Side-chain swaps in a nanobody against VapC

The target was the tRNA(fMet)-specific endonuclease VapC: MKTSGDAAFLIDTYAWVEYFIGSKRGEKVKKIIEDENNTILTPECCLAEIKGWAIRENVDFEELYSITRKVSDIRCILTRDWLDAATIRSELRKTKKGFGMMDALIIAQQKRTACKVVSGDPHFEHLKDVIFI

The starting nanobody, numbered sequentially along its chain, was: EVQLVESGGGLVQPGRSLTLSCAASGFFIMVRGMGWYRQAPGKQRELVAAISNGNTKYADSVKGRFTISRDNAKNSIYLQMNSLRPEDTALYYCAASRIRAPGQPLYWGQGTQVTVSS

Modelled complex:
């Protein structure tokens, strides 16, 4: 039985791929996903990136999609998320040159949902409320 | 932790059949190249069969007699071995590789013994 949303995690594309392939970094993701007390969220924009990865790797996306829906709640992108992402990206580019809009969008969604981001993307290293894998 | 656990080996008479199973955990087999290798005493480990997203490859010595298959729901691969011969006697290993490098395994099981003898 799941407990409070205090332990909510937004799993990005990097972390999903590591989980699927079972890498060392993916073991950290697995522990988070399989802890029944955790709430697991997937940003809607990450589904497109996972599909892109699946196409490049010649992997059946429908099976990956089935896994992500079984173990997580897929969260819509709101207009507010895009607008907040623009502000977030502008601020972060002061110290993280090349910080992209998609990464900023993930942070905007993380802030709106009051959760932690799970990622191994170097752009997220040392950011607040990130589980860097 | 990645684990590959083989089962189904045993002693069988020539001409008979045997099915090997490999249960994978710690990763999803659909994102990996999967395969069966074997090692006879005093010989090098050799590829027997490989499967990567529906594409299969077989060693010439087993083609037409062995069939590799996968069951993604059970996260398992199988090796159906028909018309077994004494020269098929070996320790059979399950292996997982990058999908783009199927001949370069990253993970191995402990192996299951197959002995074909009168």
């Amino acid at each position: 039985m799941k407990t409070s949303g205090d332990a909510a995690f937004l799993i990005d594309t990097y972390a999903w791929v590591e989980y699927f392939i079972g890498s060392k970094r993916g073991e950290k993701v697995k522990k988070i996903i399989e802890d029944e007390n955790n709430t697991i969220l997937t940003p809607e924009c990450c589904l497109a990136e996972i599909k892109g990865w699946a196409i490049r790797e010649n992997v059946d996306f429908e099976e990956l999609y089935s896994i992500t829906r079984k173990v997580s709640d897929i969260r819509c992108i709101l207009t507010r998320d895009w607008l907040d992402a623009a502000t977030i990206r502008s601020e972060l580019r002061k110290t993280k040159k090349g910080f992209g809009m998609m990464d900023a969008l993930i942070i905007a969604q993380q802030k709106r949902t009051a959760c932690k981001v799970v990622s191994g993307d170097p752009h997220f290293e040392h950011l607040k409320d990130v589980i860097f894998i | 932790e990645v684990q590959l656990v083989e089962s189904g080996g045993g002693l069988v008479q020539p001409g008979r059949s045997l099915t090997l199973s490999c249960a994978a955990s710690g990763f999803f087999i659909m994102v990996r190249g999967m395969g069966w290798y074997r090692q006879a005493p005093g010989k090098q480990r050799e590829l027997v069969a490989a499967i990567s997203n529906g594409n299969t490859k077989y060693a010439d010595s087993v083609k037409g007699r062995f069939t590799i298959s996968r069951d993604n729901a059970k996260n398992s691969i199988y090796l159906q071995m028909n018309s077994l011969r004494p020269e098929d006697t070996a320790l059979y290993y399950c292996a997982a590789s990058r999908i783009r490098a199927p001949g370069q395994p990253l993970y191995w099981g402990q192996g299951t013994q197959v002995t074909v003898s009168s």

All structures and outcomes here came from computer prediction, not from measurement in an assay.

The first variant combined Arg32→Phe in the binder's CDR1 loop with Ile99→Lys in CDR3. Arg32 had hydrogen-bonded to the backbone of target Ile21, while Ile99 had only grazed target Glu57 and Val59. The prediction was that the pair strengthened binding, and it became the current lead. Phe32 lay against target Ile21, and Lys99 bonded to the backbone of target Asn58. Binder Arg98 gained a salt bridge to target Glu57 and binder Tyr107 a hydrogen bond to the Ile21 backbone, although binder Arg100 lost its bond to the backbone of target Arg56. Nonpolar packing and new polar contacts may both have helped.

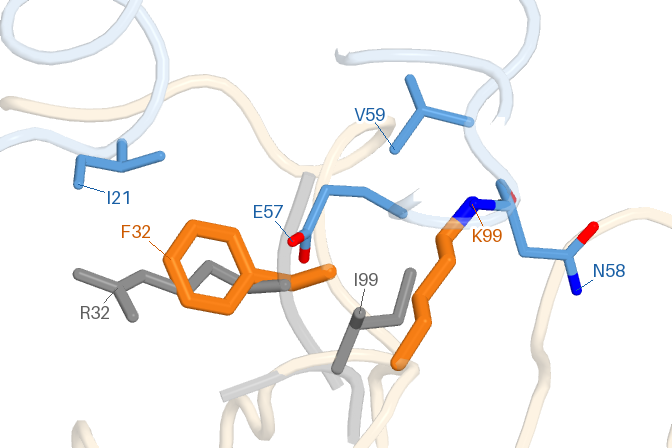
Arg32→Phe and Ile99→Lys near target Ile21, Glu57 and Asn58, with old side chains gray, new ones orange and target residues blue. These views use one predicted model apiece and draw its polar contacts as dashes; the text goes by what most predictions agree on, which may be fewer bonds.

Met30→Leu and Val31→Leu came next, both in CDR1. Met30 had rested on target Glu63 and Ile67, and Val31 among target Phe20, Ile21, Trp53 and Val59. Predicted association was strongly disfavored relative to the current lead. No reliable binding arrangement emerged. Both swaps preserved hydrophobic character, so shape was the likelier problem, perhaps crowding by the larger residue at position 31.

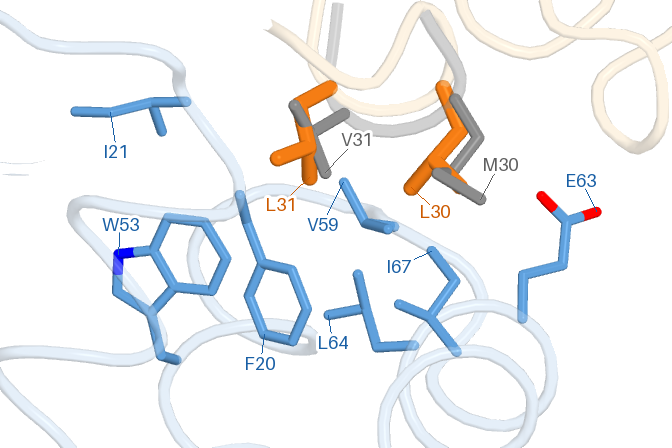
Met30→Leu and Val31→Leu with target Phe20, Ile21, Trp53, Val59, Glu63 and Ile67.

Phe27→His and Phe32→Ala replaced two CDR1 rings that both touched target Ile21. Applied to the current lead, they yielded a far looser predicted binder. It could not be placed with confidence. Histidine is more polar and alanine much smaller, so the pair probably stripped nonpolar cover from Ile21.

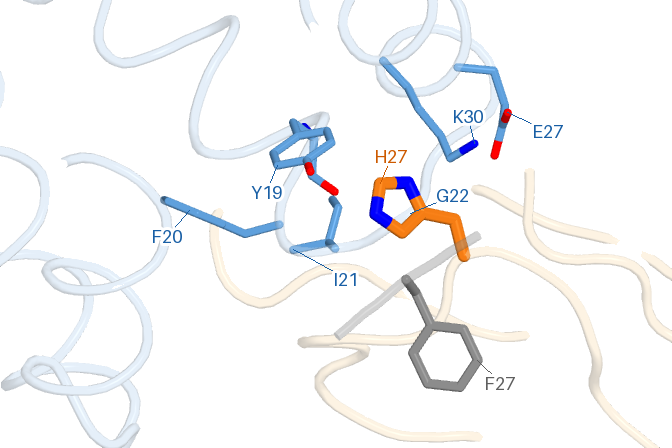
Phe27→His beside target Tyr19, Phe20, Ile21 and Gly22.

Met30→Lys and Lys99→Tyr changed the residue lying on target Glu63 and Ile67 and the one bonded to target Asn58. This variant was expected to lose a great deal of affinity. Its position on the target was uncertain. Lysine might have paired with Glu63, but a charge beside Ile67 could have been costly, as could a bulky ring at position 99.

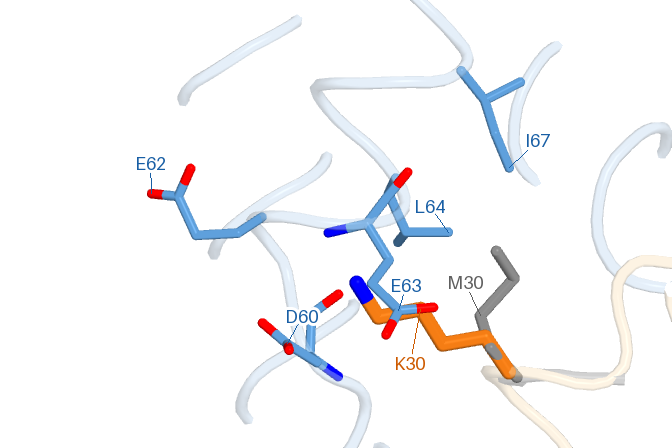
Met30→Lys laid onto the earlier design's pose, near target Glu63, Leu64 and Ile67.

Phe32→Trp enlarged a ring on target Ile21, while Arg98→Tyr replaced a CDR3 salt-bridge partner of target Glu57. The direction of predicted binding was downward. Trp32 hydrogen-bonded to the Ile21 backbone and Tyr98 leaned on the same residue, but binder Lys99 and Tyr107 lost their hydrogen bonds and binder Arg100 its salt bridge. The new contacts apparently did not repay the loss of that polar network.

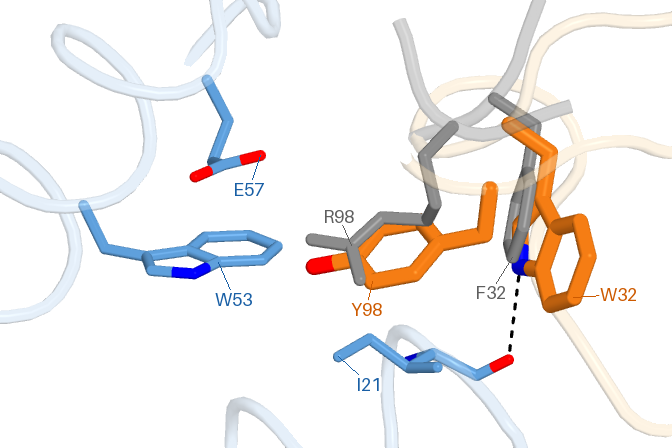
Phe32→Trp and Arg98→Tyr with target Ile21, Trp53 and Glu57.

Lys99→Arg, made alone, kept the positive charge on the residue bonded to the backbone of target Asn58. The modelled effect was weaker binding. Arginine made the same bond, while binder Met30 shifted from target Ile67 to Leu64. These contacts did not clearly explain the decline, but charge alone was evidently not what mattered at position 99.

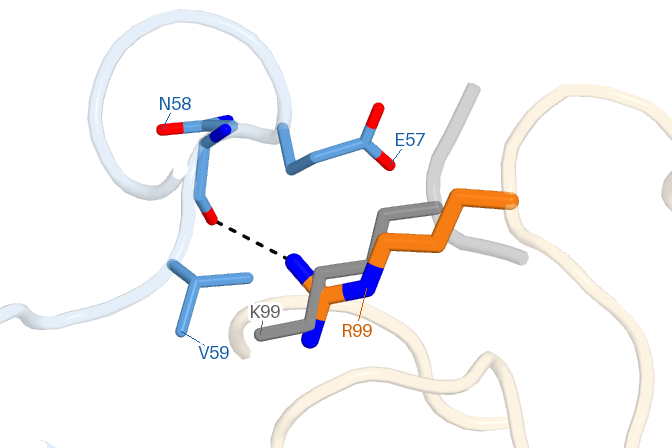
Lys99→Arg beside target Glu57, Asn58 and Val59.

Phe28→Pro was paired with Met30→Ala. In CDR1, Phe28 had nestled against target Tyr19, Phe20 and Ile67 and made a backbone-to-backbone hydrogen bond with Phe20, while Met30 had touched target Glu63 and Ile67. For this binder, computed association was heavily disfavored against the current lead. No dependable complex formed in the model, plausibly because both swaps removed nonpolar surface from around Ile67.

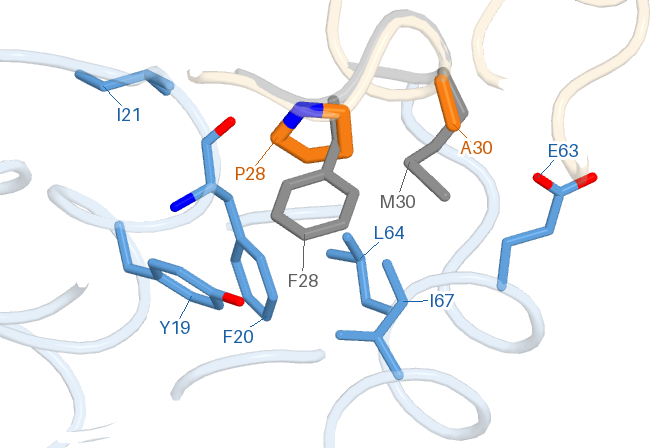
Phe28→Pro and Met30→Ala laid onto the earlier design's pose, near target Tyr19, Phe20, Glu63 and Ile67.

Val31→Ile added a carbon amid target Phe20, Ile21, Trp53 and Val59, and Arg100→Gln neutralized a CDR3 residue salt-bridged to target Glu57. Together they yielded a much looser binder in the prediction, with no settled placement. Both variants that enlarged Val31 had thus fared badly, suggesting a snug site, although the lost charge could also have been responsible here.

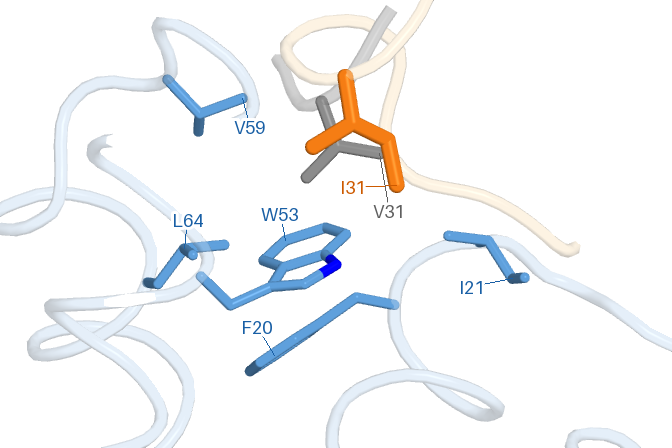
Val31→Ile among target Phe20, Ile21, Trp53 and Val59.

Phe32→Val and Tyr107→Leu altered two partners of target Ile21, the first a packing contact and the second a hydrogen bond from CDR3. The variant was predicted to lose affinity sharply. Neither new residue held a steady contact. Binder Arg98 traded its salt bridge for a bond to the backbone of target Gly22, binder Val31 left target Val59, and binder Lys99 released target Asn58. One or both rings may have braced the surrounding interface.

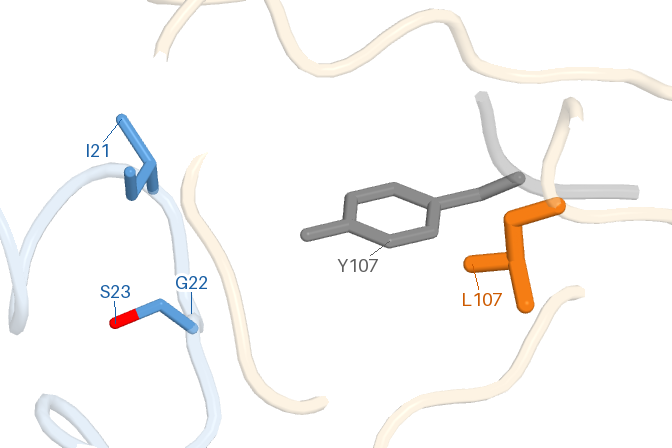
Tyr107→Leu near target Ile21, Gly22 and Ser23.

Phe27→Leu and Arg100→Trp exchanged a ring touching target Ile21 and an arginine that both lay against and charge-paired with target Glu57. Computed binding went steeply downward. The binder's location was too uncertain to assign contacts. Tryptophan cannot form a salt bridge and leucine lacks a flat face, so either loss could have mattered.

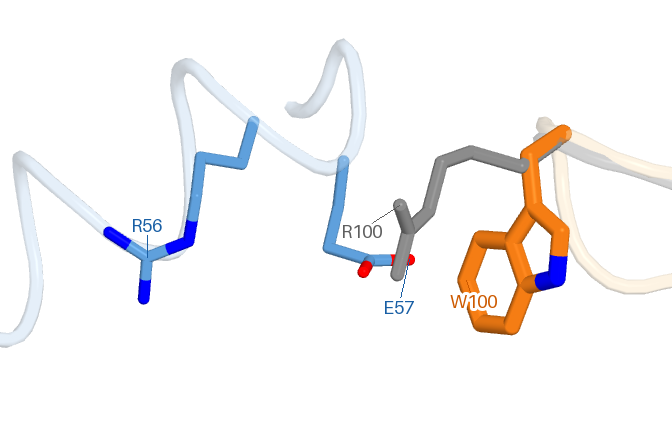
Arg100→Trp laid onto the earlier design's pose, beside target Arg56 and Glu57.

Met30→Val, on its own, shortened the side chain lying on the target helix at Glu63 and Ile67. The prediction was that it strengthened binding, and it joined Phe32 and Lys99 in the current lead. Val30 touched only Glu63, so added contact did not explain the gain. A compact, branched residue has less freedom to lose on binding than methionine and may have steadied CDR1.

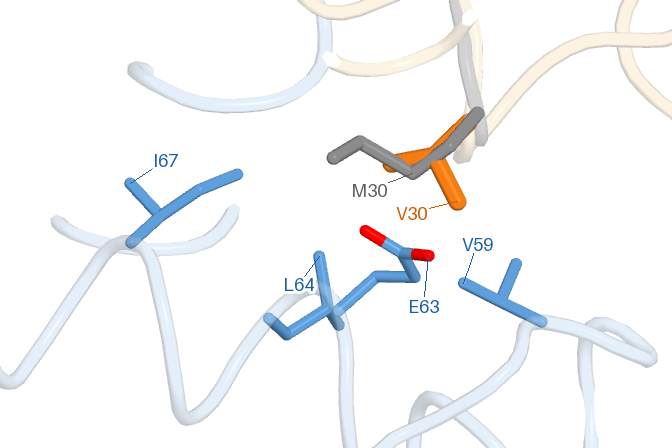
Met30→Val with target Val59, Glu63, Leu64 and Ile67.

Phe28→Pro was then made alone, at the residue that contacted target Tyr19, Phe20 and Ile67 and paired with the Phe20 backbone. Modelled association was strongly disfavored relative to the current lead, and no trustworthy arrangement remained. This time the damage belonged to one swap. Proline removes the aromatic ring, lacks a backbone NH and restricts the loop, any of which could have undone this anchor.

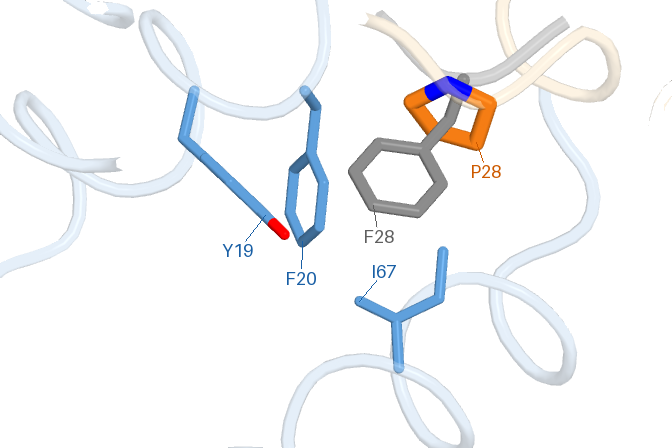
Phe28→Pro beside target Tyr19, Phe20 and Ile67.

Phe32→Ile put a branched aliphatic side chain in place of a ring resting on target Ile21. Applied alone, it yielded a far looser predicted binder that could not be positioned reliably. Hydrophobicity was evidently not enough. Arginine, phenylalanine and tryptophan had all reached Ile21 from here, whereas valine had not, suggesting a need for reach and perhaps a flat end group.

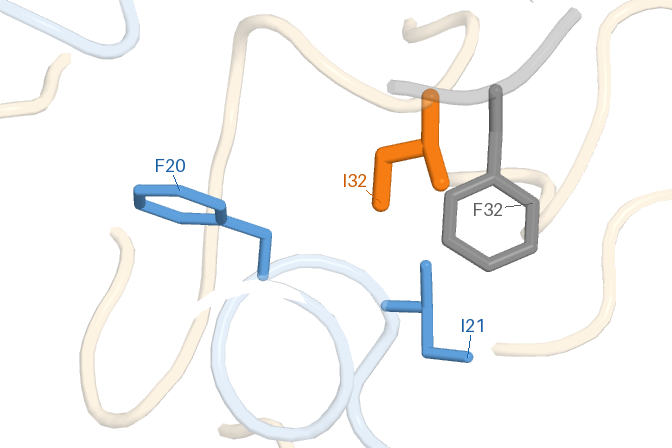
Phe32→Ile next to target Phe20 and Ile21.

Phe27→Asn and Phe28→Val replaced adjacent rings, one on target Ile21 and the other on target Tyr19, Phe20 and Ile67. The variant was expected to lose much of its affinity. The model found no convincing placement. Valine could still offer a backbone hydrogen bond, so the loss of broad nonpolar surfaces seemed the likelier cause.

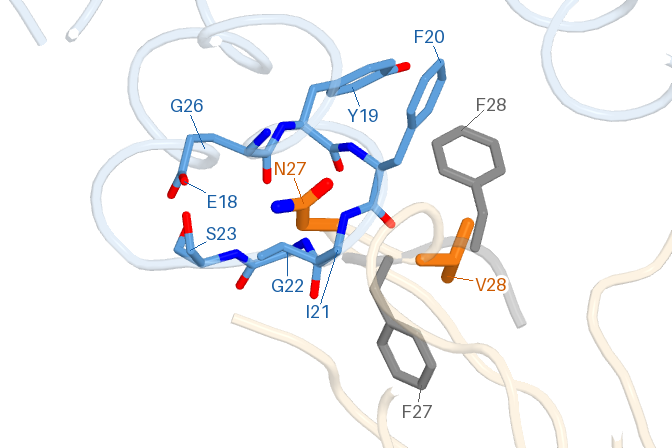
Phe27→Asn and Phe28→Val laid onto the earlier design's pose, near target Tyr19, Phe20 and Ile21.

Phe27→Tyr added a hydroxyl to a ring touching target Ile21, and Arg98→Tyr removed a charge paired with target Glu57. The direction of predicted binding was sharply downward, with no well-defined complex. Tyr98 had now appeared in two losing variants, consistent with a useful salt bridge, but the hydroxyl at position 27 might also have fitted poorly.

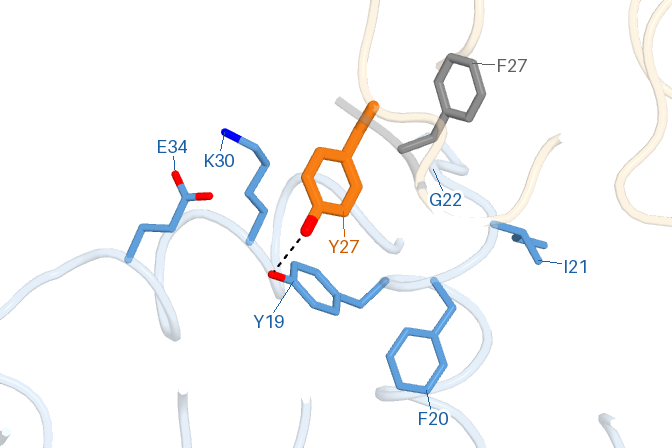
Phe27→Tyr near target Tyr19, Ile21, Gly22 and Lys30.

Gly26→Gln gave a side chain to a CDR1 residue that had only brushed target Tyr19, Gly22 and Lys30, while Arg100→Glu reversed a charge paired with target Glu57. The pair was predicted to weaken binding. Gln26 reached Lys30, but Glu100 sat close to the likewise negative Glu57. Binder Arg98 also lost its salt bridge, and binder Val2 and Phe27 came away from target Gly22 and Ile21, respectively. Repulsion probably contributed, though replacing a flexible glycine could also have shifted CDR1.

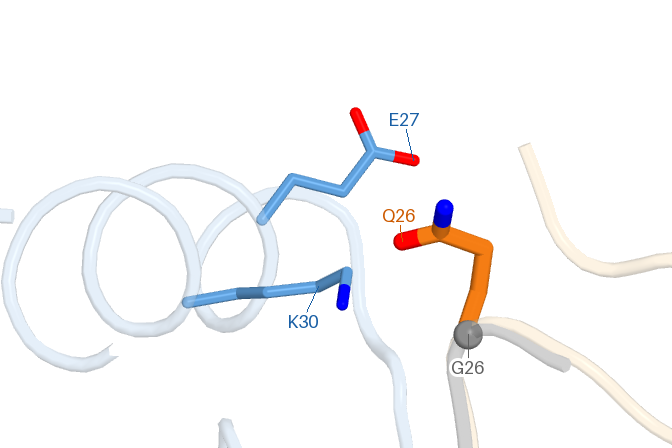
Gly26→Gln with target Glu27 and Lys30.

Gly33→Val changed a CDR1 residue with no lasting target contact, and Lys99→Pro replaced one that bonded to target Asn58 and lay against target Val59. For the binder carrying both, predicted association was favored over the current lead, and both were kept. Val33 still made no steady contact, while Pro99 rested on target Glu57. The hydrogen bonds to Asn58 from position 99 and binder Asn53 were gone, so contacts alone did not account for the gain. Either swap may have stiffened its loop in a suitable shape.

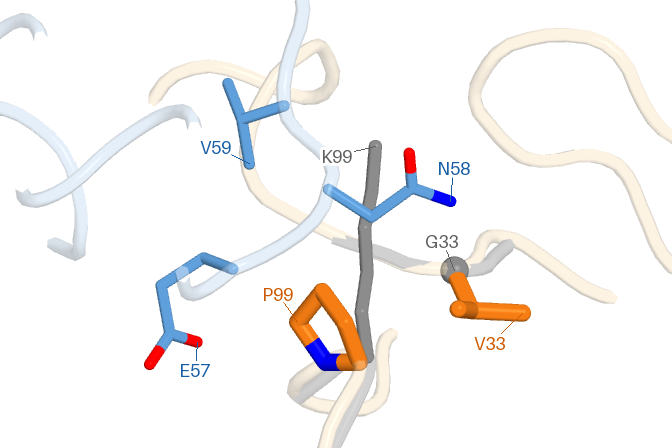
Gly33→Val and Lys99→Pro with target Glu57, Asn58 and Val59.

That variant was the best overall and ranked far above the start in predicted binding. It differed from the start by Met30→Val, Arg32→Phe, Gly33→Val and Ile99→Pro.

Its sequence was: EVQLVESGGGLVQPGRSLTLSCAASGFFIVVFVMGWYRQAPGKQRELVAAISNGNTKYADSVKGRFTISRDNAKNSIYLQMNSLRPEDTALYYCAASRPRAPGQPLYWGQGTQVTVSS

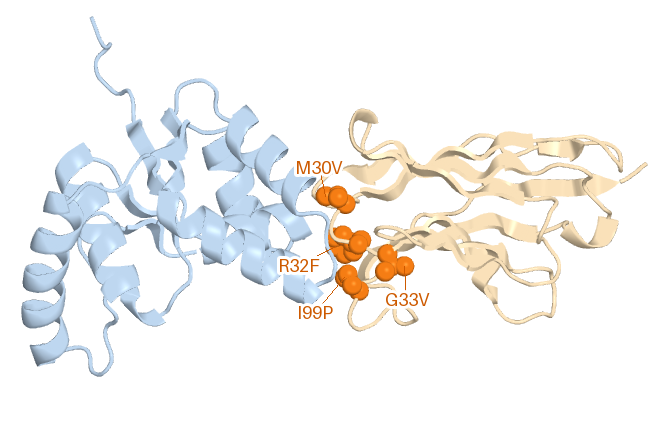
The whole final complex, with the target pale blue, the binder pale orange and side chains that differ from the start as orange spheres.

The predictions favored a binder that covered the target's nonpolar patch of Tyr19, Phe20, Ile21, Trp53, Val59 and Ile67 with closely fitting CDR1 side chains. Single swaps supported phenylalanine at binder positions 28 and 32 and compact valine at 30. Phe27 and Val31 also appeared important, though they were changed only in pairs. In CDR3, the favored designs kept Arg98 and Arg100 as positive partners for target Glu57, and Tyr107 as a hydrogen-bond donor to the target backbone around Ile21. Val33 and Pro99 were favored together, possibly for loop shape.

The predictions disfavored proline at binder position 28, aliphatic residues at 32 and arginine in place of lysine at 99, along with paired swaps that enlarged Val31, replaced Phe27 or Tyr107, or removed the positive charge at 98 or 100. Against this target, fit appeared to count for more than simply adding contacts or conserving a residue's chemical class.